Interviewer: The target is an addiction module antidote protein of the HigA family: MMNPPHPGSLLRRRIVPALGLNVTEFSKKLGMSRAAVSRVLHEHAAISPDLAVKLEHGGIGNAKHWLTMQANYELWHAEHKEQNHIERFAAV

The starting nanobody, numbered sequentially along its chain, is: QLQLVESGGGLVQAGGSMRLSCAASRNVPDAIVGWHRQAPGKQRELVAKIEGEETDYADSVKGRFTISRDNTKNTVYLQMNSLKVEDTAVYYCAAIGPRILNVYWGQGTQVTVSS

This is the structural model for those sequences.
Amino acid sequence: MMNPPHPGSLLRRRIVPALGLNVTEFSKKLGMSRAAVSRVLHEHAAISPDLAVKLEHGGIGNAKHWLTMQANYELWHAEHKEQNHIERFAAV
Amino acid sequence: QLQLVESGGGLVQAGGSMRLSCAASRNVPDAIVGWHRQAPGKQRELVAKIEGEETDYADSVKGRFTISRDNTKNTVYLQMNSLKVEDTAVYYCAAIGPRILNVYWGQGTQVTVSS
């Protein structure tokens, strides 16, 4: 899989502008602080389960899909950094 | 995927009326659909949006423009009355929804209001 984008960038570049909102208005509608929302939009924080549910309730995708995108982003970065060798555990 | 196709644009005199259509390639009755416009040299701006039965408008078009939806035709309309030269722009529709993780845009339709 190619390097997936952080899902916060999708919110910042596409969704928030399409809703016609600024970050302050978007944050108020989510019931979150502007600072917390801004960290997600600028890819400094993950989309949390709480945020994913709020986005779904607001009619923007569904919570599981938001979390899947976040997990794909994080998994790609974990896979593409140097890792210790791990021997296989015993079969169960 | 979702395809959106705008139609209904063209040339109209100031004070006139025009209706734009945004046809969706599939049924998305729970989507948030918006009309945006981009005048030459300006940023794209939201003009109107509809979610279910709820509508919202930019201050510059309130009372002149009406957004509506016909779910039997998978089409969202923008009725534009009392048109002004400053309404001249390319008009785009966009859709977001519970089943639509991304934002989908149409190709745009030109509206030209002459004095």

Designer: All structures and binding outcomes here are computed predictions, not measurements.

Interviewer: Does I96Q with L101I make the nanobody bind better?

Designer: No, it is predicted to bind worse. Both positions lie in CDR3, the binder's third variable loop, where one side chain turns polar and the other changes its branching. Neither design has a reliable placement on the target, so contacts cannot explain the drop.

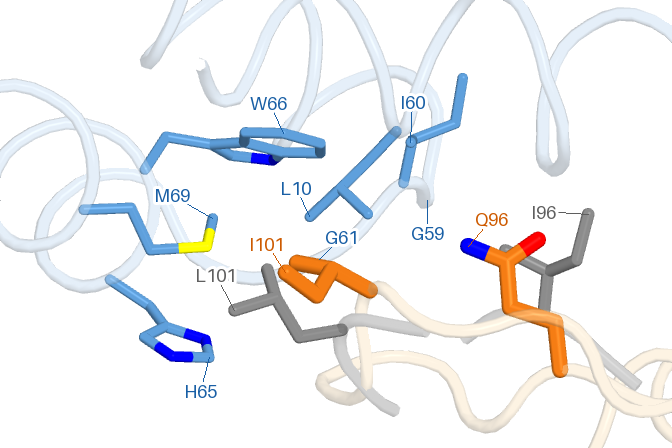
I96Q and L101I near target Leu10, Ile60 and Trp66, with old side chains gray, new ones orange and target residues blue. Throughout, dashed lines are the polar contacts of just the one model drawn; the discussion ignores those that don't recur across predictions.

Interviewer: Is the I32L, I96R, L101W mutant worth synthesizing for tighter binding?

Designer: No, it is expected to bind worse than the start. It reshapes a CDR1 side chain and adds a positive charge and a bulky ring to CDR3, but how it meets the target remains uncertain.

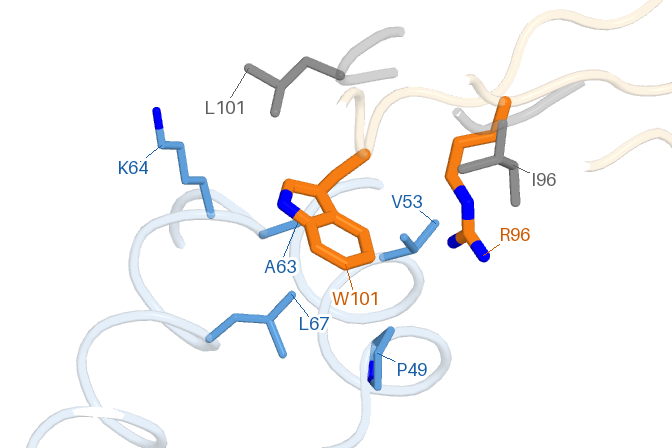
I96R and L101W near target Pro49, Val53 and Leu67, with the old binder laid onto the new pose.

Interviewer: Do P98L and L101Y make it a better binder?

Designer: No, a worse one by prediction. CDR3 trades a rigid proline for leucine and a leucine for an aromatic tyrosine, still without a dependable binding arrangement.

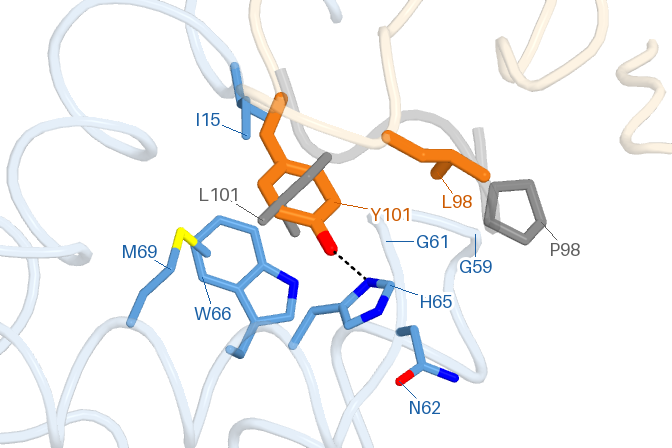
P98L and L101Y near target Ile15, His65 and Trp66.

Interviewer: Is P98L alone predicted to strengthen or weaken binding?

Designer: It is predicted to weaken it. Removing proline may loosen the loop, though there are no trustworthy contacts to support that reading.

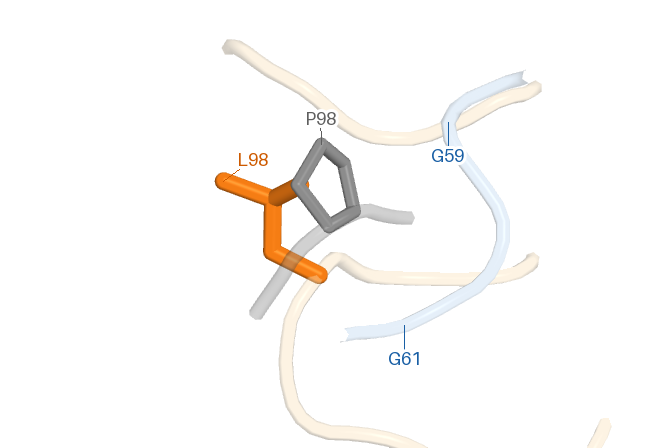
P98L near target Gly59 and Gly61.

Interviewer: Suppose I96V, P98G and I100L are present. Is the binder poorer?

Designer: No, it is predicted to be about as good as before. A smaller valine, a flexible glycine and a differently branched leucine in CDR3 leave the pose unresolved. The starting design remains the current lead.

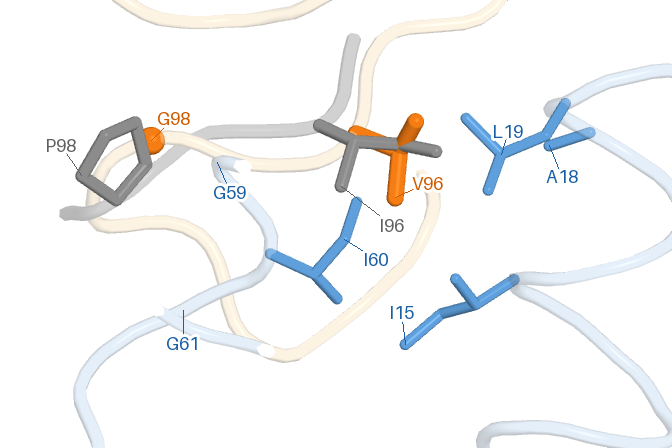
I96V and P98G near target Ala18, Leu19 and Ile60.

Interviewer: Does combining I96V, P98L and I100R improve binding?

Designer: Yes, predicted binding goes up, and this mutant becomes the current lead. A credible pose now appears. Binder Val96 rests against target Ala18, while binder Leu98 nestles against target Leu19 and Ile60 and forms a hydrogen bond, backbone to backbone, with target Gly61. These nonpolar side chains plausibly suit that nonpolar surface. Binder Arg100 makes no lasting contact. Since P98L alone fares worse, the gain belongs to the combination.

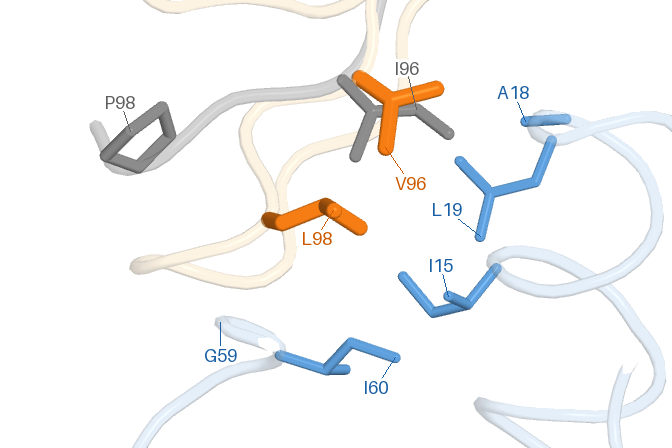
I96V and P98L near target Ala18, Leu19 and Ile60, with the old binder laid onto the new pose.

Interviewer: Is adding G97D worth a synthesis if I want tighter binding?

Designer: Yes, likely so: computed binding improves, and G97D is carried forward. Neither glycine nor aspartate at this CDR3 position holds a target contact, and binder Leu101 loses its packing against target Ile15, so the contacts do not explain the gain. Replacing glycine might restrict the loop to a useful shape.

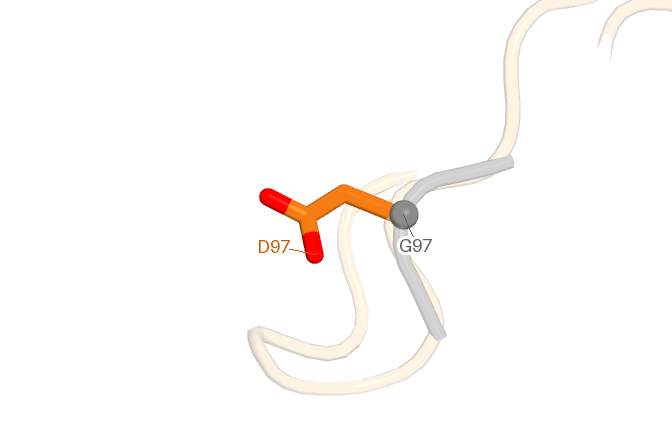
G97D, with no target residue close enough to be drawn.

Interviewer: Do L98I, R99L and V103S make a better binder?

Designer: No, a far worse one in the prediction, and the pose becomes unreliable. In the current lead's CDR3, Leu98 lies against target Leu19 and Ile60, Arg99 grazes target Gly59 and Gly61, and Val103 presses on target Arg14, Ile15 and Ala18. Isoleucine branches nearer the backbone and may fit poorly, while a small polar serine may give up valine's packing. No single substitution can be blamed.

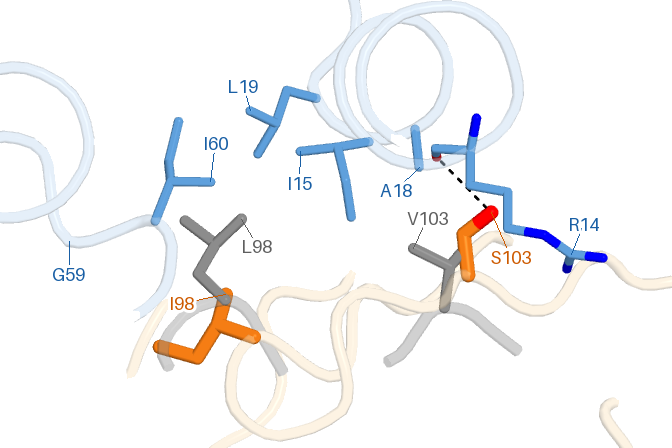
L98I and V103S near target Arg14, Ile15, Ala18, Leu19 and Ile60.

Interviewer: Are I32V and R99E predicted to strengthen or weaken binding?

Designer: They are predicted to weaken it, so neither is kept. Before and after, binder position 32 only brushes target Leu19, and position 99 skims target Gly59 and Gly61 despite its reversed charge. Binder Leu101 even regains contact with target Ile15. Nothing in these contacts accounts for the decline.

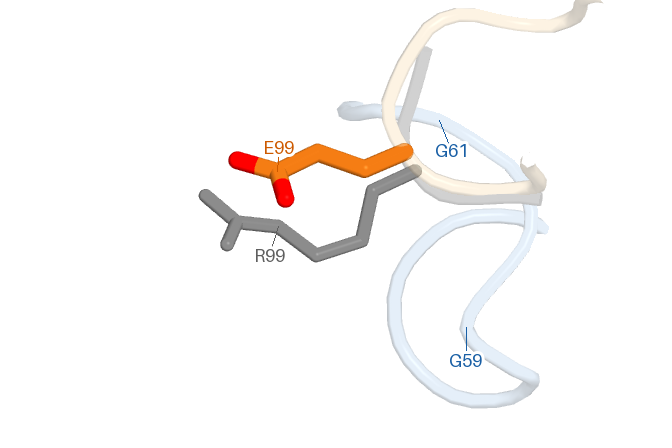
R99E near target Gly59 and Gly61.

Interviewer: Suppose the binder carries I32Y and K49W. Does it become poorer?

Designer: Yes, far poorer as modelled. Ile32 in CDR1 and Lys49 in CDR2 each lightly touch target Leu19 in the current lead, whereas the mutant has no convincing placement. Two large rings may crowd that spot, though either could be responsible.

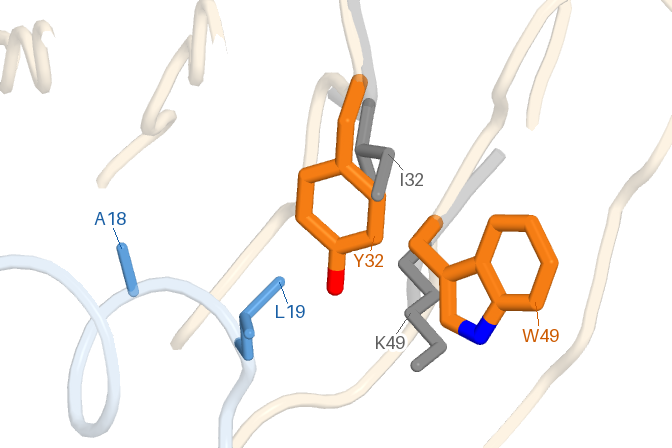
I32Y and K49W near target Ala18 and Leu19.

Interviewer: Does A31M with D56E help it bind?

Designer: Yes, predicted binding rises, and both join the current lead. Neither position 31 in CDR1 nor 56 in CDR2 consistently reaches the target, before or after. Elsewhere, binder Lys49 gains a hydrogen bond to the backbone of target Leu19, and binder Leu101 recovers its packing with target Ile15. That suggests an indirect adjustment of the fit, which I cannot assign to either substitution.

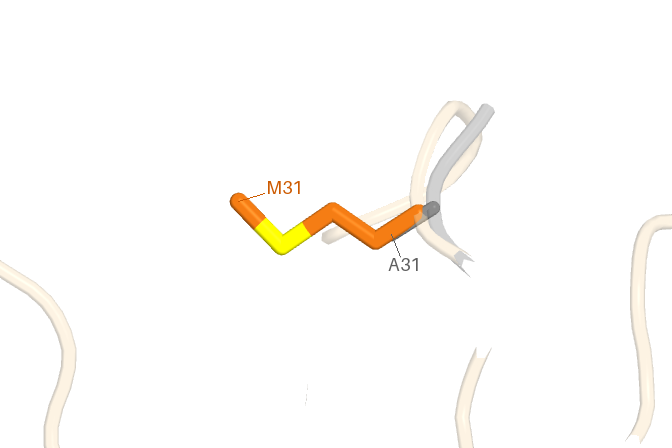
A31M, with no target residue close enough to be drawn.

Interviewer: Is the P29A, E51H, R99E mutant worth making for tighter binding?

Designer: Probably not; predicted binding looks unchanged, so the current lead stays. Positions 29 in CDR1 and 51 in CDR2 have no stable target partner in either design. Binder Glu99 grazes target Gly59 and Gly61 just as arginine does, suggesting that a positive charge there is not essential.

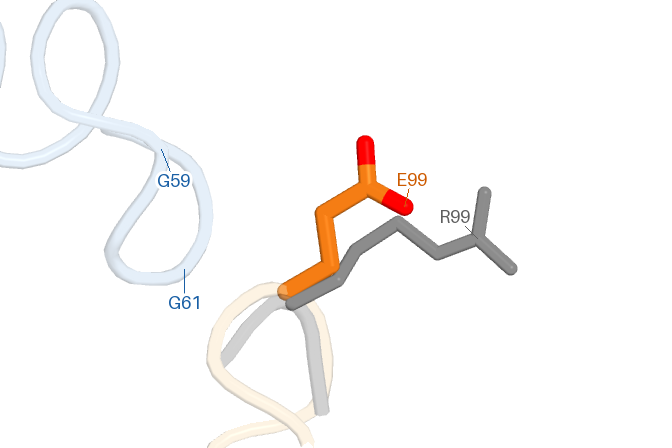
R99E beside target Gly59 and Gly61.

Interviewer: Does I32V by itself make a better binder?

Designer: No, it is computed to be no different and is not kept. Binder Val32 settles against target Leu19, which isoleucine only brushes, so a fuller contact need not bring a gain. The earlier decline with I32V and R99E may depend on their pairing or on that earlier lead.

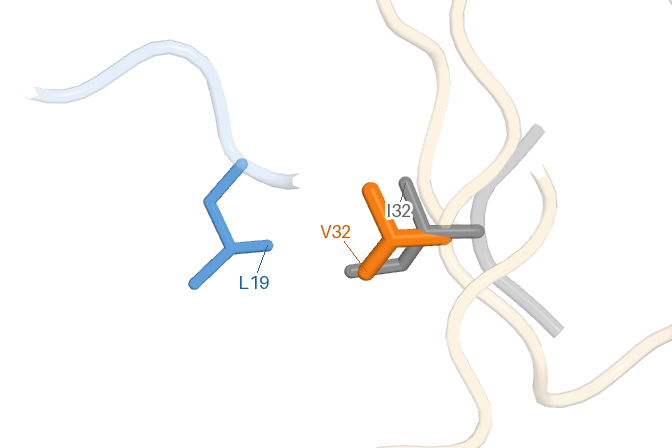
I32V near target Leu19.

Interviewer: Are L98Y, R99K and L101I expected to strengthen or weaken binding?

Designer: They are predicted to weaken it greatly, and no reliable pose remains. In the current lead, binder Leu101 sits among target Leu10, Ile15, Ile60, Gly61 and Trp66, a largely hydrophobic patch, and binder Leu98 spans target Leu19 and Ile60. Tyrosine may be too bulky and isoleucine the wrong shape, while lysine preserves the charge at 99. Their effects cannot be separated.

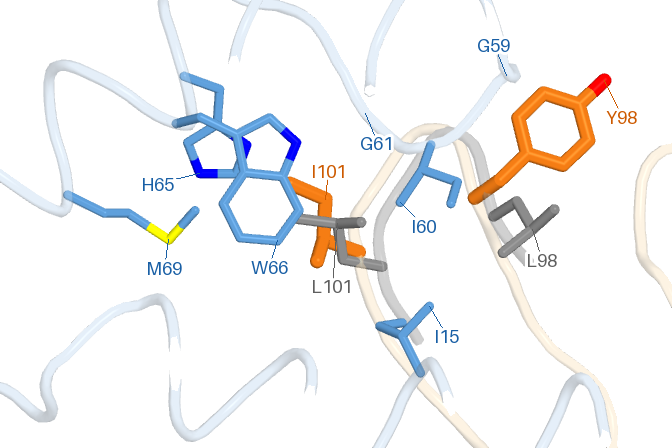
L98Y and L101I near target Ile15, Ile60 and Trp66.

Interviewer: Suppose R99V and L101T are present. Is it a poorer binder?

Designer: Yes, a much poorer one by prediction. Binder Val99 keeps arginine's faint contact with target Gly59 and Gly61. Binder Thr101 still meets target Ile60 and Trp66 but loses Leu10, Ile15 and Gly61. The shorter, more polar threonine probably covers this patch poorly, although R99V may contribute too.

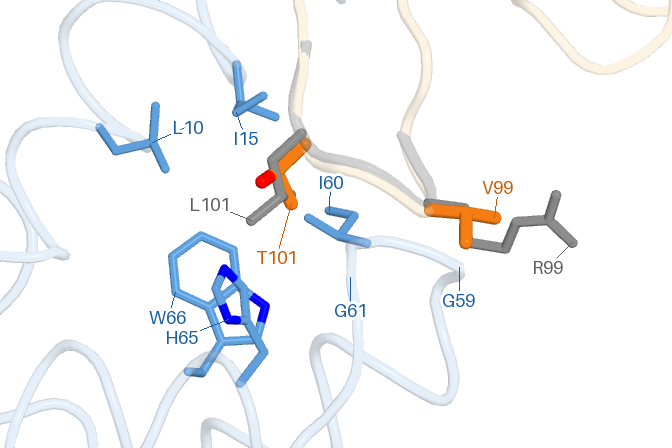
R99V and L101T near target Leu10, Ile15, Ile60 and Trp66.

Interviewer: Does V28I with E53T make it bind better?

Designer: No, predicted binding stays about the same, and neither is kept. The larger side chain in CDR1 and the lost charge in CDR2 fall at positions with no persistent target contact in either design.

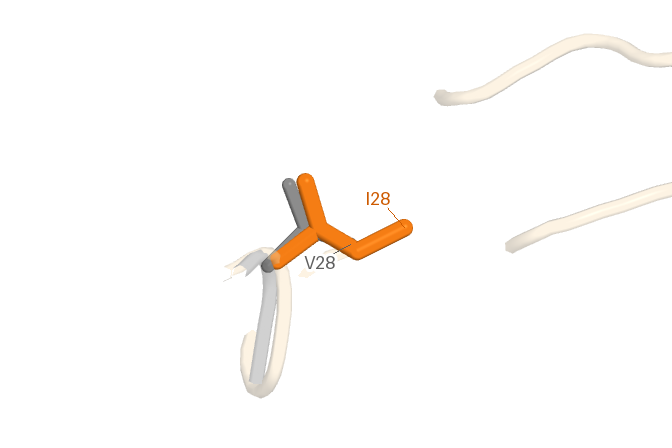
V28I, with no target residue close enough to be drawn.

Interviewer: Which design comes out best overall?

Designer: The one carrying A31M, D56E, I96V, G97D, P98L and I100R. It is predicted to bind far better than the start, with moderate confidence in its interface. Its sequence is: QLQLVESGGGLVQAGGSMRLSCAASRNVPDMIVGWHRQAPGKQRELVAKIEGEETEYADSVKGRFTISRDNTKNTVYLQMNSLKVEDTAVYYCAAVDLRRLNVYWGQGTQVTVSS

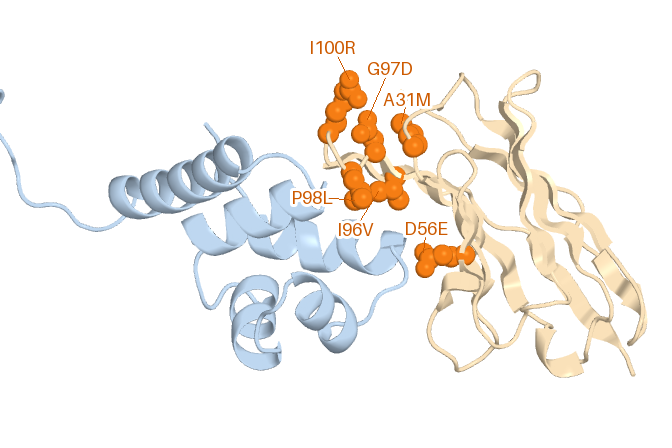
The whole final complex, with the target pale blue, the binder pale orange and side chains that differ from the start as orange spheres.

Interviewer: What does this target want from a binder?

Designer: The predictions favor medium-sized aliphatic side chains in CDR3, laid across the target's nonpolar helical surface and neighboring loop. Binder Leu101 covers target Leu10, Ile15, Ile60, Gly61 and Trp66. Binder Leu98 bridges target Leu19 and Ile60 and hydrogen-bonds through its backbone to target Gly61, though its benefit appears only alongside other loop changes. Binder Val96 meets target Ala18, and binder Val103 lies against target Arg14, Ile15 and Ala18, with a backbone hydrogen bond to that arginine.

Around this core, they favor polar groups that reach the target's backbone: binder His36 bonds to target Ala18, and binder Lys49 to target Leu19. The binder's framework adds packing, with His36 and Trp105 on target Ala18 and Leu46 on target Gly20. Positions without direct contact, such as binder 97, can matter too.

The predictions argue against paired large aromatics at binder 32 and 49, small polar residues at 101 or 103, and exchanging the leucines for isoleucine or, at 98, tyrosine. Each warning comes from mutants with several substitutions, so it applies most firmly to those combinations.